# Substitutions in an antibody Fv designed against ORF51

The starting design is an antibody Fv for which modelling finds no reliable placement on its target, ORF51 of Nitrosopumilaceae spindle-shaped virus. All structures and binding effects described here are predicted by computation, and none comes from experiment.

Target sequence, which may be one domain of the protein: MNLQEIENCIIAVKPTMKEEFQAHFLRAICESENFEDSKPNIQKRMMELYPTKIGYNWASCPVWKAVLNKQCPSKEKLFSFDKKTKVYKMNNDEPITEAQREKLIGLVRDLLK

Starting design: VH: EVQLVQSGAEVKKPGASVKVSCKASGYTITYYDMYWVRQAPGQGLEWIGEIYLRYDYINFNEKFKSRATLTVDTSTSTAYLELSSLRSEDTAVYYCARGNGGKYWGQGTLVTVSS VL: DIQMTQSPSSLSASVGDRVTITCKASQNIDDDLAWFQQKPGKAPKGLIRSADSLKSGVPSRFSGSGSGTDFTLTISSLQPEDFATYYCQQSDSDEDTFGQGTKVEIK

A model of the two together, with the target as the first chain:
């Protein structure tokens, strides 16, 4: 996916009380070094970012991945899971700069307003 | 723009070695795995192996494991395939490809092994 | 080691035809299946990943389906630029295996 497609996917997320964990998952991935991380690290980051939320240790990364992929208007999936490395990865075709990362984090924060 | 540019065609004798280079530009080479694939004349695609330095992951098709070496030089952003003990059946076009859906491929390197 | 078997190995079709190519894995590979297109003298091009996820820039007449062991690539209305060889590839195991290919030729 190119950057504009990724931005459109984030904007298309429907922020309800039940979608809150999806926004937390998105934020954790956007803060990871290469927009990828393992389930334990994602859960840890979500708890650090949103310490008043509970249930992250039972977090259904496969479910959040699946729902976010379905909400994305692109035919290409926003996230994949690599069975070899055990990481969830955002499917960016091009490198994402630090300025672009901050823009994506801003879009994710807007989902919770 | 992401690009993969491979080294030029090579002619080798049986028993020699070949080292094919794949220079990556437009991204940080360690952030994606690099696949190596070959295609003998008139035949299908054959996966050789992959290297993903970020995860210290290197793996080979068992057929090539004893003869193939995959490396990446991060300072030059270049991946390498070395294949030793060449045989005539190793005559093929050799491709590098970046992971994440196979969007970016090198142009191919023809290696001809003949006596 | 996982074996990938494509059917048919070749087919002849006319522009506008619906083309269906199948790929069968020797064991369950979930949805870890990709489809590639290759034209003569050119590098392969990724079409579909994760069984049904169409790559950006690939025409919508291409679609993929299946999970487990049985997978299908469909071209809903064949175009002149679609005459090529198509390969499936599994990435479920440590060895990424290609099918033997399906050549789509003009009738």
């Amino acid at each position: 996916m190119n950057l504009q497609e990724i931005e459109n996917c984030i904007i298309a997320v429907k922020p309800t009380m039940k979608e809150e964990f999806q926004a937390h998952f998105l934020r954790a991935i956007c803060e990871s070094e290469n927009f990828e991380d393992s389930k334990p690290n994602i859960q840890k980051r979500m708890m650090e970012l949103y310490p008043t939320k509970i249930g992250y240790n039972w977090a259904s990364c496969p479910v959040w991945k699946a729902v976010l992929n379905k909400q994305c208007p692109s035919k290409e999936k926003l996230f994949s899971f690599d069975k070899k490395t055990k990481v969830y990865k955002m499917n960016n075709d091009e490198p994402i700069t630090e300025a672009q990362r901050e823009k994506l984090i801003g879009l994710v924060r807007d989902l919770l307003k | 723009e992401v690009q993969l540019v491979q080294s030029g065609a090579e002619v080798k004798k049986p028993g020699a070695s070949v080292k094919v280079s794949c220079k990556a530009s437009g991204y940080t080479i360690t952030y994606y795995d690099m696949y190596w694939v070959r295609q003998a004349p008139g035949q299908g695609l054959e996966w050789i192996g992959e290297i993903y330095l970020r995860y210290d992951y290197i793996n080979f098709n068992e057929k090539f494991k004893s003869r193939a070496t995959l490396t990446v030089d991060t300072s030059t952003s270049t991946a390498y395939l070395e294949l030793s003990s060449l045989r005539s059946e190793d005559t093929a076009v050799y491709y590098c490809a970046r992971g994440n859906g196979g969007k970016y491929w090198g142009q191919g390197t023809l290696v001809t092994v003949s006596s | 080691d996982i074996q990938m078997t494509q059917s048919p190995s070749s087919l002849s079709a006319s522009v506008g035809d619906r083309v269906t190519i199948t790929c069968k894995a020797s064991q369950n590979i979930d949805d870890d299946l990709a489809w590639f297109q290759q034209k003569p003298g050119k590098a392969p091009k990724g079409l579909i990943r994760s069984a049904d996820s169409l790559k950006s820039g690939v025409p919508s007449r291409f679609s993929g389906s299946g999970s487990g062991t049985d997978f299908t690539l469909t071209i809903s209305s064949l175009q002149p630029e679609d005459f090529a060889t198509y390969y499936c590839q599994q990435s479920d195991s440590d060895e990424d295996t290609f099918g033997q290919g399906t050549k789509v030729e003009i009738k």

Binder residues are labelled VH or VL. Numbering runs sequentially along each chain and follows no antibody convention. Each variant is built on and compared with the baseline, the best design up to that point.

## 1. Aspartate at VH 55

This variant has aspartate in place of VH Tyr55, a CDR-H2 residue whose contacts are unknown in the unsettled starting complex. Computed binding goes down, and tyrosine stays. The placement remains uncertain, so no contact explains the result.

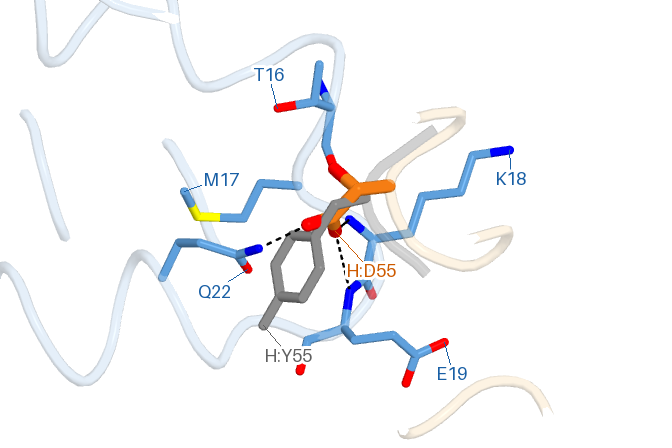
Aspartate (orange) in place of VH Tyr55 (gray), with target Thr16, Met17, Lys18, Glu19 and Gln22 (blue) and the old binder superposed on the new pose. These views use one predicted model apiece and draw its polar contacts as dashes; the text counts only contacts that most of the models share.

## 2. Lysine at VH 57

Lysine is tried in place of VH Tyr57, another CDR-H2 residue without assignable contacts. Computed binding goes up sharply, and the variant becomes the baseline. The lysine forms a salt bridge with target Asp82 and lies against target Lys84 and Thr85. A long, positive side chain reaching a carboxylate probably helps settle the Fv in one orientation.

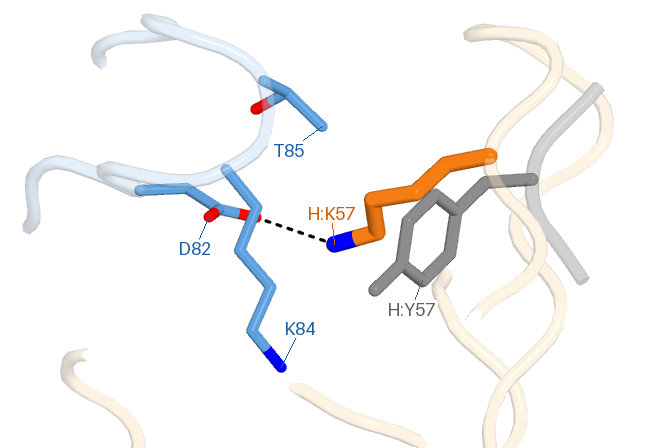
Lysine in place of VH Tyr57, with target Asp82, Lys84 and Thr85.

## 3. Valine at VH 100

In CDR-H3, valine stands in place of VH Asn100, which only grazes target Ser80, Lys89, Asn91, Asn92 and Asp93. Computed binding goes down steeply, so asparagine is kept. Valine finds no lasting contact. VL Ser50 gains contacts with target Lys77, but VH Tyr32 loses its hydrogen bond to the target Asn92 backbone, and VL Lys55 its packing against target Glu76. A branched hydrophobic group seems ill suited to this polar patch.

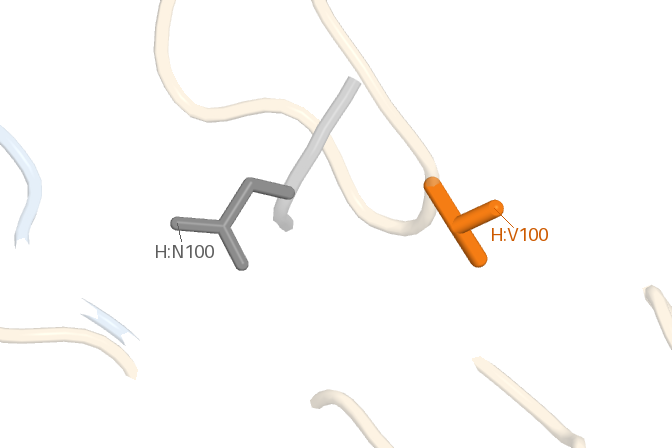
Valine in place of VH Asn100, with the old binder superposed on the new pose and no target residue near enough to draw.

## 4. Phenylalanine at VH 27

The substitution is phenylalanine in place of VH Tyr27, a CDR-H1 residue resting on target Pro95. Computed binding goes down by a wide margin, and the baseline stands. The ring now only skims the proline. VH Tyr32 loses contacts with target Lys89 and Asn92, and VL Lys55 its packing against target Glu76, although VL Ser50 meets target Lys77. The missing hydroxyl may help position CDR-H1.

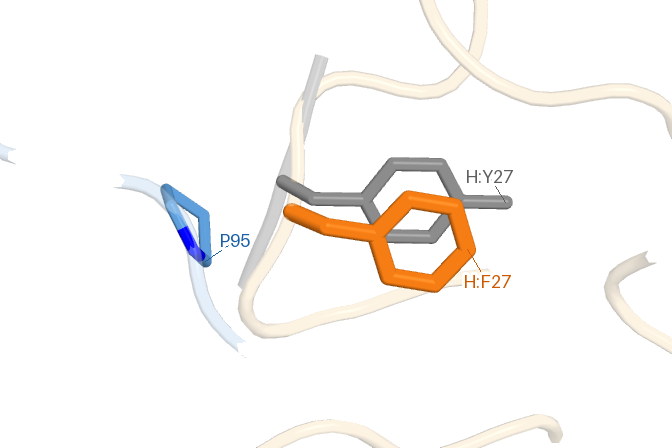
Phenylalanine in place of VH Tyr27, with target Pro95.

## 5. Aspartate at VL 53

This variant carries aspartate in place of VL Ser53 in CDR-L2. The serine sits against target Lys77 and hydrogen bonds to its backbone. Computed binding goes far down, and serine is retained. The Fv no longer has a reliable placement, so contacts give no explanation, though a charge may be hard to accommodate so near the target backbone.

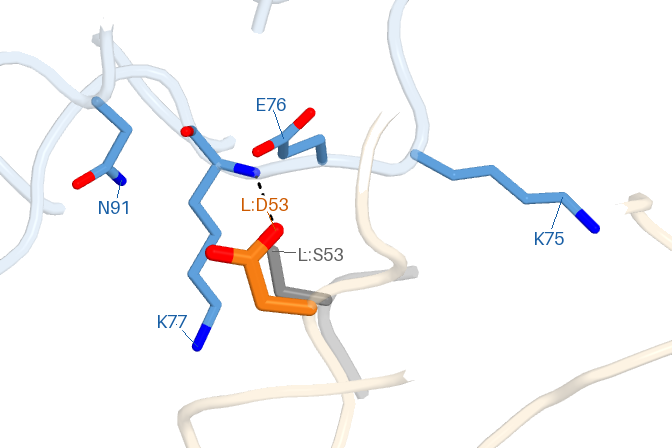
Aspartate in place of VL Ser53, with target Lys75, Glu76, Lys77 and Asn91.

## 6. Tryptophan at VL 53

Tryptophan is tried in place of the same VL Ser53, the partner of target Lys77. With it, computed binding goes down heavily, and the substitution is dropped. The complex is again poorly defined. Plausibly, the indole is too large for the space serine occupies.

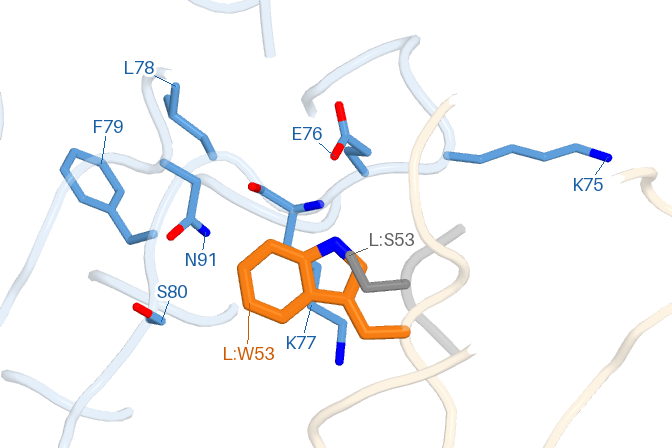
Tryptophan in place of VL Ser53, with target Lys75 through Ser80 and Asn91.

## 7. Histidine at VH 31

CDR-H1 receives histidine in place of VH Tyr31. The tyrosine touches target Glu33 and Asn34, hydrogen bonding to the first through its side chain and to the second through its backbone. Computed binding goes up, and histidine joins the baseline. Both hydrogen bonds persist, while the packing against target Glu33 disappears. A smaller polar ring may fit more comfortably, but no added contact accounts for the gain.

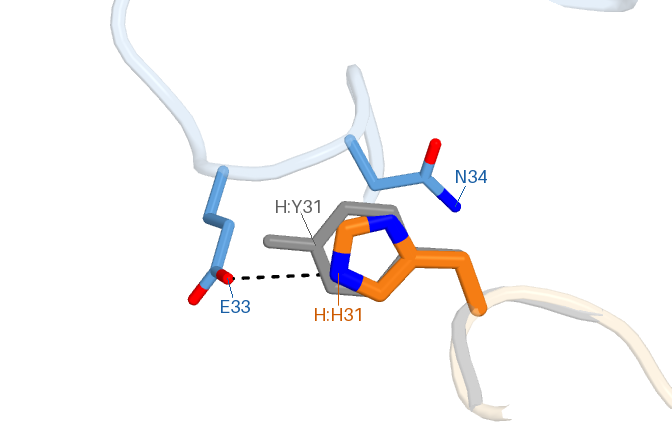
Histidine in place of VH Tyr31, with target Glu33 and Asn34.

## 8. Glycine at VL 53

Glycine in place of VL Ser53 removes the side chain that bonds to the target Lys77 backbone. Computed binding holds about level, and the baseline keeps serine. Glycine only brushes target Lys75 through Lys77, and VL Leu54 loses its backbone bond to target Lys75. New contacts may compensate: VL Arg49 forms a salt bridge with target Glu76, and VL Ser50 lies against target Lys77. The VH His31 side chain shifts its hydrogen bond from target Glu33 to Asn34.

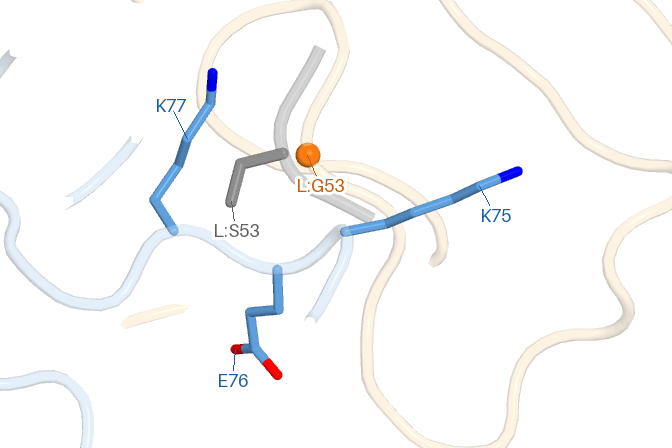
Glycine in place of VL Ser53, with target Lys75, Glu76 and Lys77.

## 9. Alanine at VL 53

Alanine in place of VL Ser53 removes only the hydroxyl that bonds to target Lys77. Computed binding goes down, leaving the baseline as it is. Alanine still rests on that lysine, and VH His31 gains a bond to target Asn34, but the backbone bond between VL Leu54 and target Lys75 is lost. Alanine perhaps gives up serine's hydrogen bond without offering glycine's freedom to rearrange.

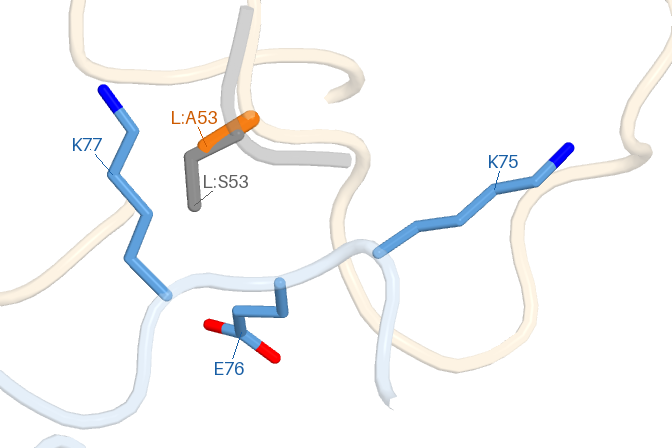
Alanine in place of VL Ser53, with target Lys75, Glu76 and Lys77.

## 10. Phenylalanine at VH 31

This variant has phenylalanine in place of VH His31, which hydrogen bonds to target Glu33 and, through its backbone, to target Asn34. The change sends computed binding down, and histidine stays. Phenylalanine touches both residues and keeps the backbone bond, but its ring cannot replace the side-chain bond. The position appears to reward polarity as well as packing.

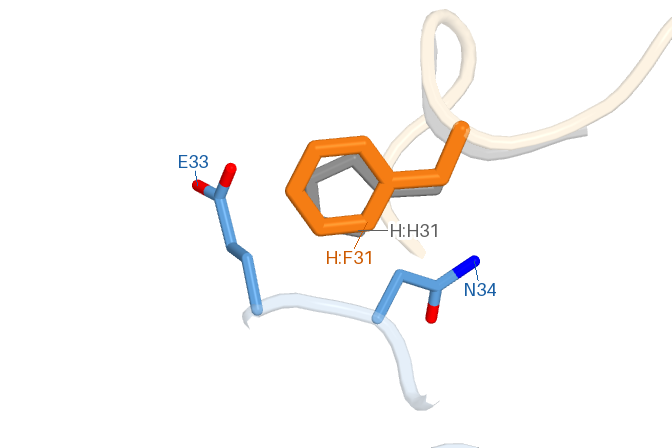
Phenylalanine in place of VH His31, with target Glu33 and Asn34.

## 11. Tryptophan at VL 30 and tyrosine at VL 92

Tryptophan in place of VL Asp30 (CDR-L1) comes with tyrosine in place of VL Asp92 (CDR-L3). Both aspartates form salt bridges with target Lys83. Computed binding goes down sharply, and neither substitution is kept. Tyrosine lies against the lysine, while tryptophan hardly reaches it. Lost charge pairing is the likely cause, though the share of each substitution is unknown.

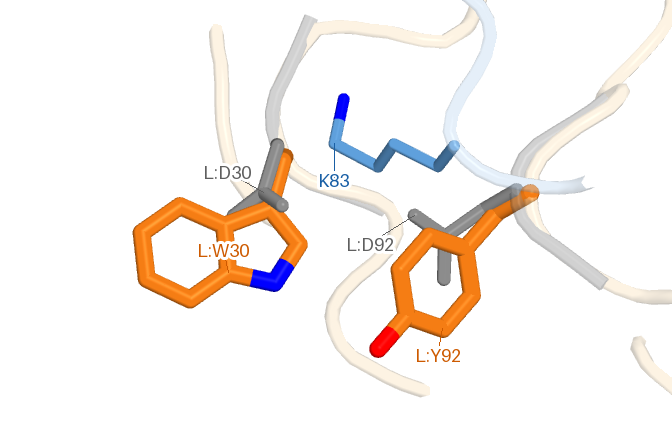
Tryptophan in place of VL Asp30 and tyrosine in place of VL Asp92, with target Lys83.

## 12. Glycine at VL 53 and glutamine at VL 55

CDR-L2 takes glycine in place of VL Ser53 and glutamine in place of VL Lys55. The serine bonds to target Lys77, and the lysine forms salt bridges with target Glu76 and Asp93. Computed binding goes up, and both substitutions enter the baseline.

Each new residue makes only glancing contact. Elsewhere, VH Asn100 gains a hydrogen bond to target Ser80, VL Arg49 settles against target Asn91, and VH His31 switches its side-chain bond from target Glu33 to Asn34. Backbone bonds from VL Leu54 to target Glu76 and from VL Ser93 to target Lys84 are lost. Since glycine alone is neutral, the gain presumably needs glutamine, by itself or with glycine, and may reflect a better seating of the wider interface.

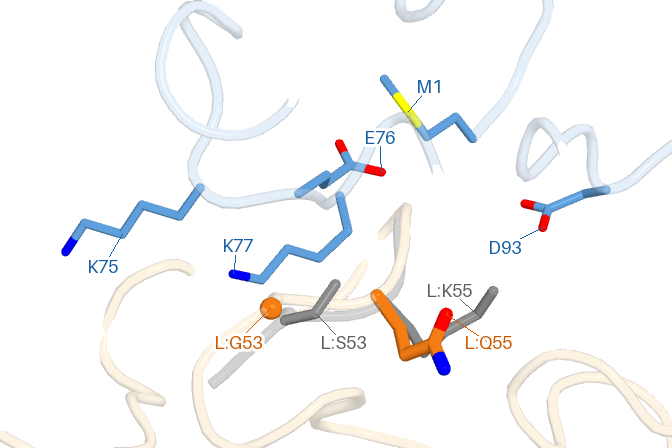
Glycine in place of VL Ser53 and glutamine in place of VL Lys55, with target Met1, Lys75, Glu76, Lys77 and Asp93.

## 13. Glycine at VH 100 and serine at VL 53

This variant combines glycine in place of VH Asn100, which bonds to target Ser80, with serine in place of VL Gly53, which grazes target Lys75 and Lys77. Computed binding goes far down, and the pair is discarded.

Serine regains its bond to target Lys77, which VL Asp31 and Ser50 also engage. VH Gly100 has no stable contact, however, and VH Tyr104, VL Arg49 and VL Ser56 lose contacts with target Asp93, Asn91 and Glu5, respectively. Variant 3 makes removal of the asparagine the likelier cause, but the two effects are not separated here.

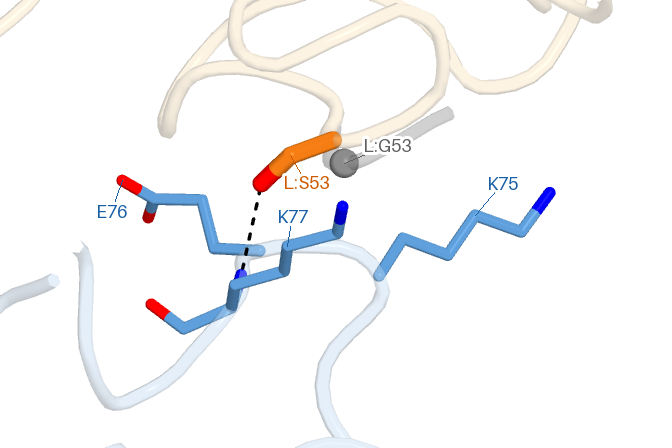
Serine in place of VL Gly53, with target Lys75, Glu76 and Lys77.

## 14. Aspartate at VH 57

Aspartate is tried in place of VH Lys57, which in this baseline lies against target Lys84 and Thr85 without its earlier salt bridge. Computed binding goes down steeply, so lysine remains. Aspartate touches only the threonine, and VH Asn100 exchanges its bond to target Ser80 for packing against target Lys89. Shorter reach and a negative charge near target Asp82 may both contribute.

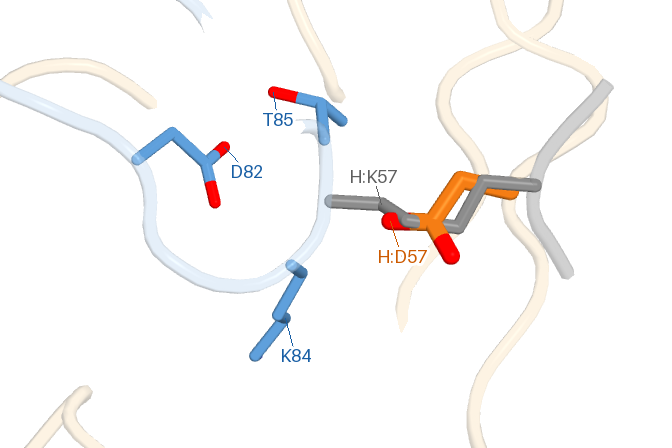
Aspartate in place of VH Lys57, with target Asp82, Lys84 and Thr85.

## 15. Arginine at VH 52 and asparagine at VL 56

Arginine in place of VH Tyr52 (CDR-H2) accompanies asparagine in place of VL Ser56 (CDR-L2). The tyrosine hydrogen bonds to target Glu36 and rests on target Thr85, while the serine bonds to target Glu5. Together they take computed binding down a long way, and neither is carried forward.

Asparagine keeps the bond to target Glu5 and adds contacts with target Glu76. Arginine pairs with target Asp82 and touches target Lys84, but sits near the like charge of target Lys89. In CDR-H1, VH His31 loses its bonds to target Asn34, and VH His31 and Tyr32 replace VH Tyr27 against target Pro95. Repulsion and this rearrangement may outweigh the new contacts, although neither substitution is tested alone.

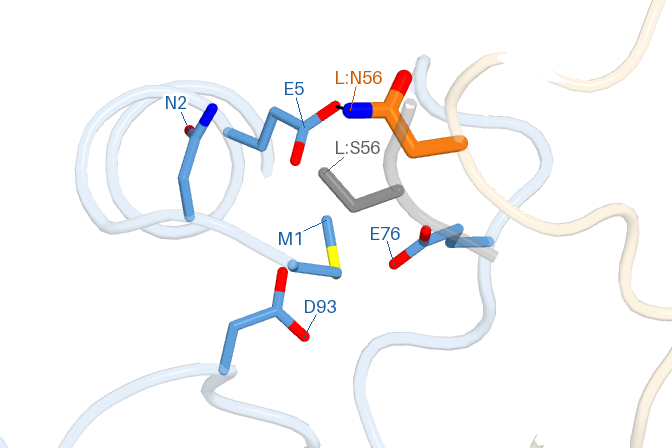
Asparagine in place of VL Ser56, with target Met1, Asn2, Glu5, Glu76 and Asp93.

## 16. Asparagine at VH 33

The substitution is asparagine in place of VH Asp33, a CDR-H1 residue with no persistent target contact. Computed binding is essentially unchanged, and aspartate stays. Asparagine finds no lasting partner either, suggesting that this charge matters little.

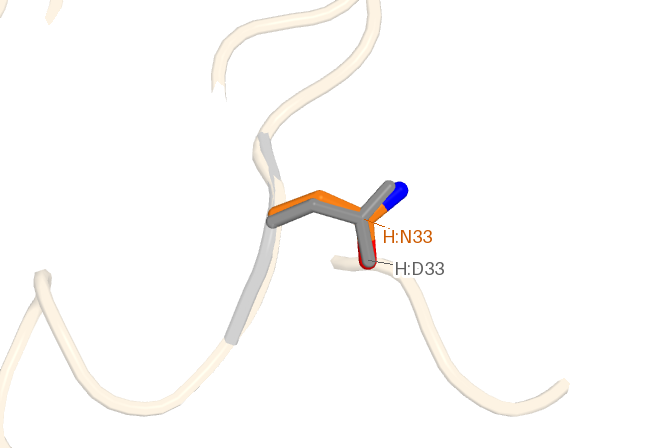
Asparagine in place of VH Asp33, with no target residue near enough to draw.

## The resulting design and what the predictions favor

Variant 12 is the best design overall, with a confidently modelled interface and computed binding far above that of the start. It carries VH His31, VH Lys57, VL Gly53 and VL Gln55.

Final design: VH: EVQLVQSGAEVKKPGASVKVSCKASGYTITHYDMYWVRQAPGQGLEWIGEIYLRYDKINFNEKFKSRATLTVDTSTSTAYLELSSLRSEDTAVYYCARGNGGKYWGQGTLVTVSS VL: DIQMTQSPSSLSASVGDRVTITCKASQNIDDDLAWFQQKPGKAPKGLIRSADGLQSGVPSRFSGSGSGTDFTLTISSLQPEDFATYYCQQSDSDEDTFGQGTKVEIK

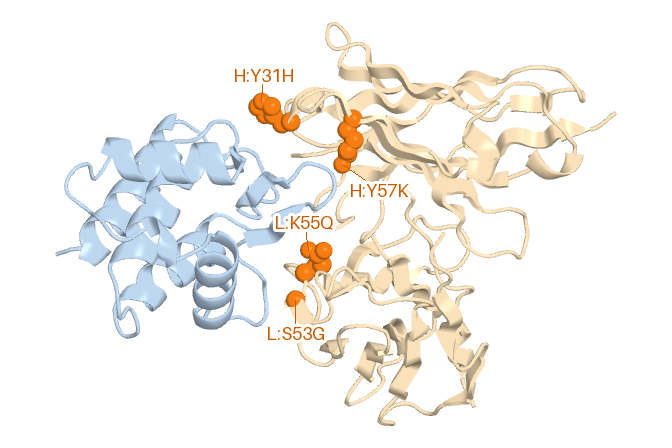
The whole final complex, with the target in pale blue, the binder in pale orange and side chains that differ from the start as orange spheres.

The predictions favor a polar binder that matches the target's charges patch by patch. Acidic side chains meet its lysines: VL Asp30, Asp32 and Asp92 at target Lys83, VH Glu50 and VL Asp96 at target Lys84, and VL Asp52 at target Lys77. Basic ones meet its carboxylates: VH Arg54 at target Glu33 and Glu36, and VH Lys103 at target Asp93. VH Tyr52 and Tyr55 add hydrogen bonds to target Glu36. Most of these roles are read from the modelled structure and are not tested individually.

The clearest predicted preferences are for a long, positive side chain at VH 57, tyrosine at VH 27 against target Pro95, a small polar ring at VH 31, and asparagine at VH 100 near target Ser80. VL 53 accepts serine or glycine, and glycine combined with glutamine at VL 55 does best, so not every salt bridge needs preserving.

The predictions argue against bulk or negative charge at VL 53, aspartate at VH 55 or 57, nonpolar replacements at VH 27, 31 or 100, and trading the VL aspartates around target Lys83 for aromatic rings.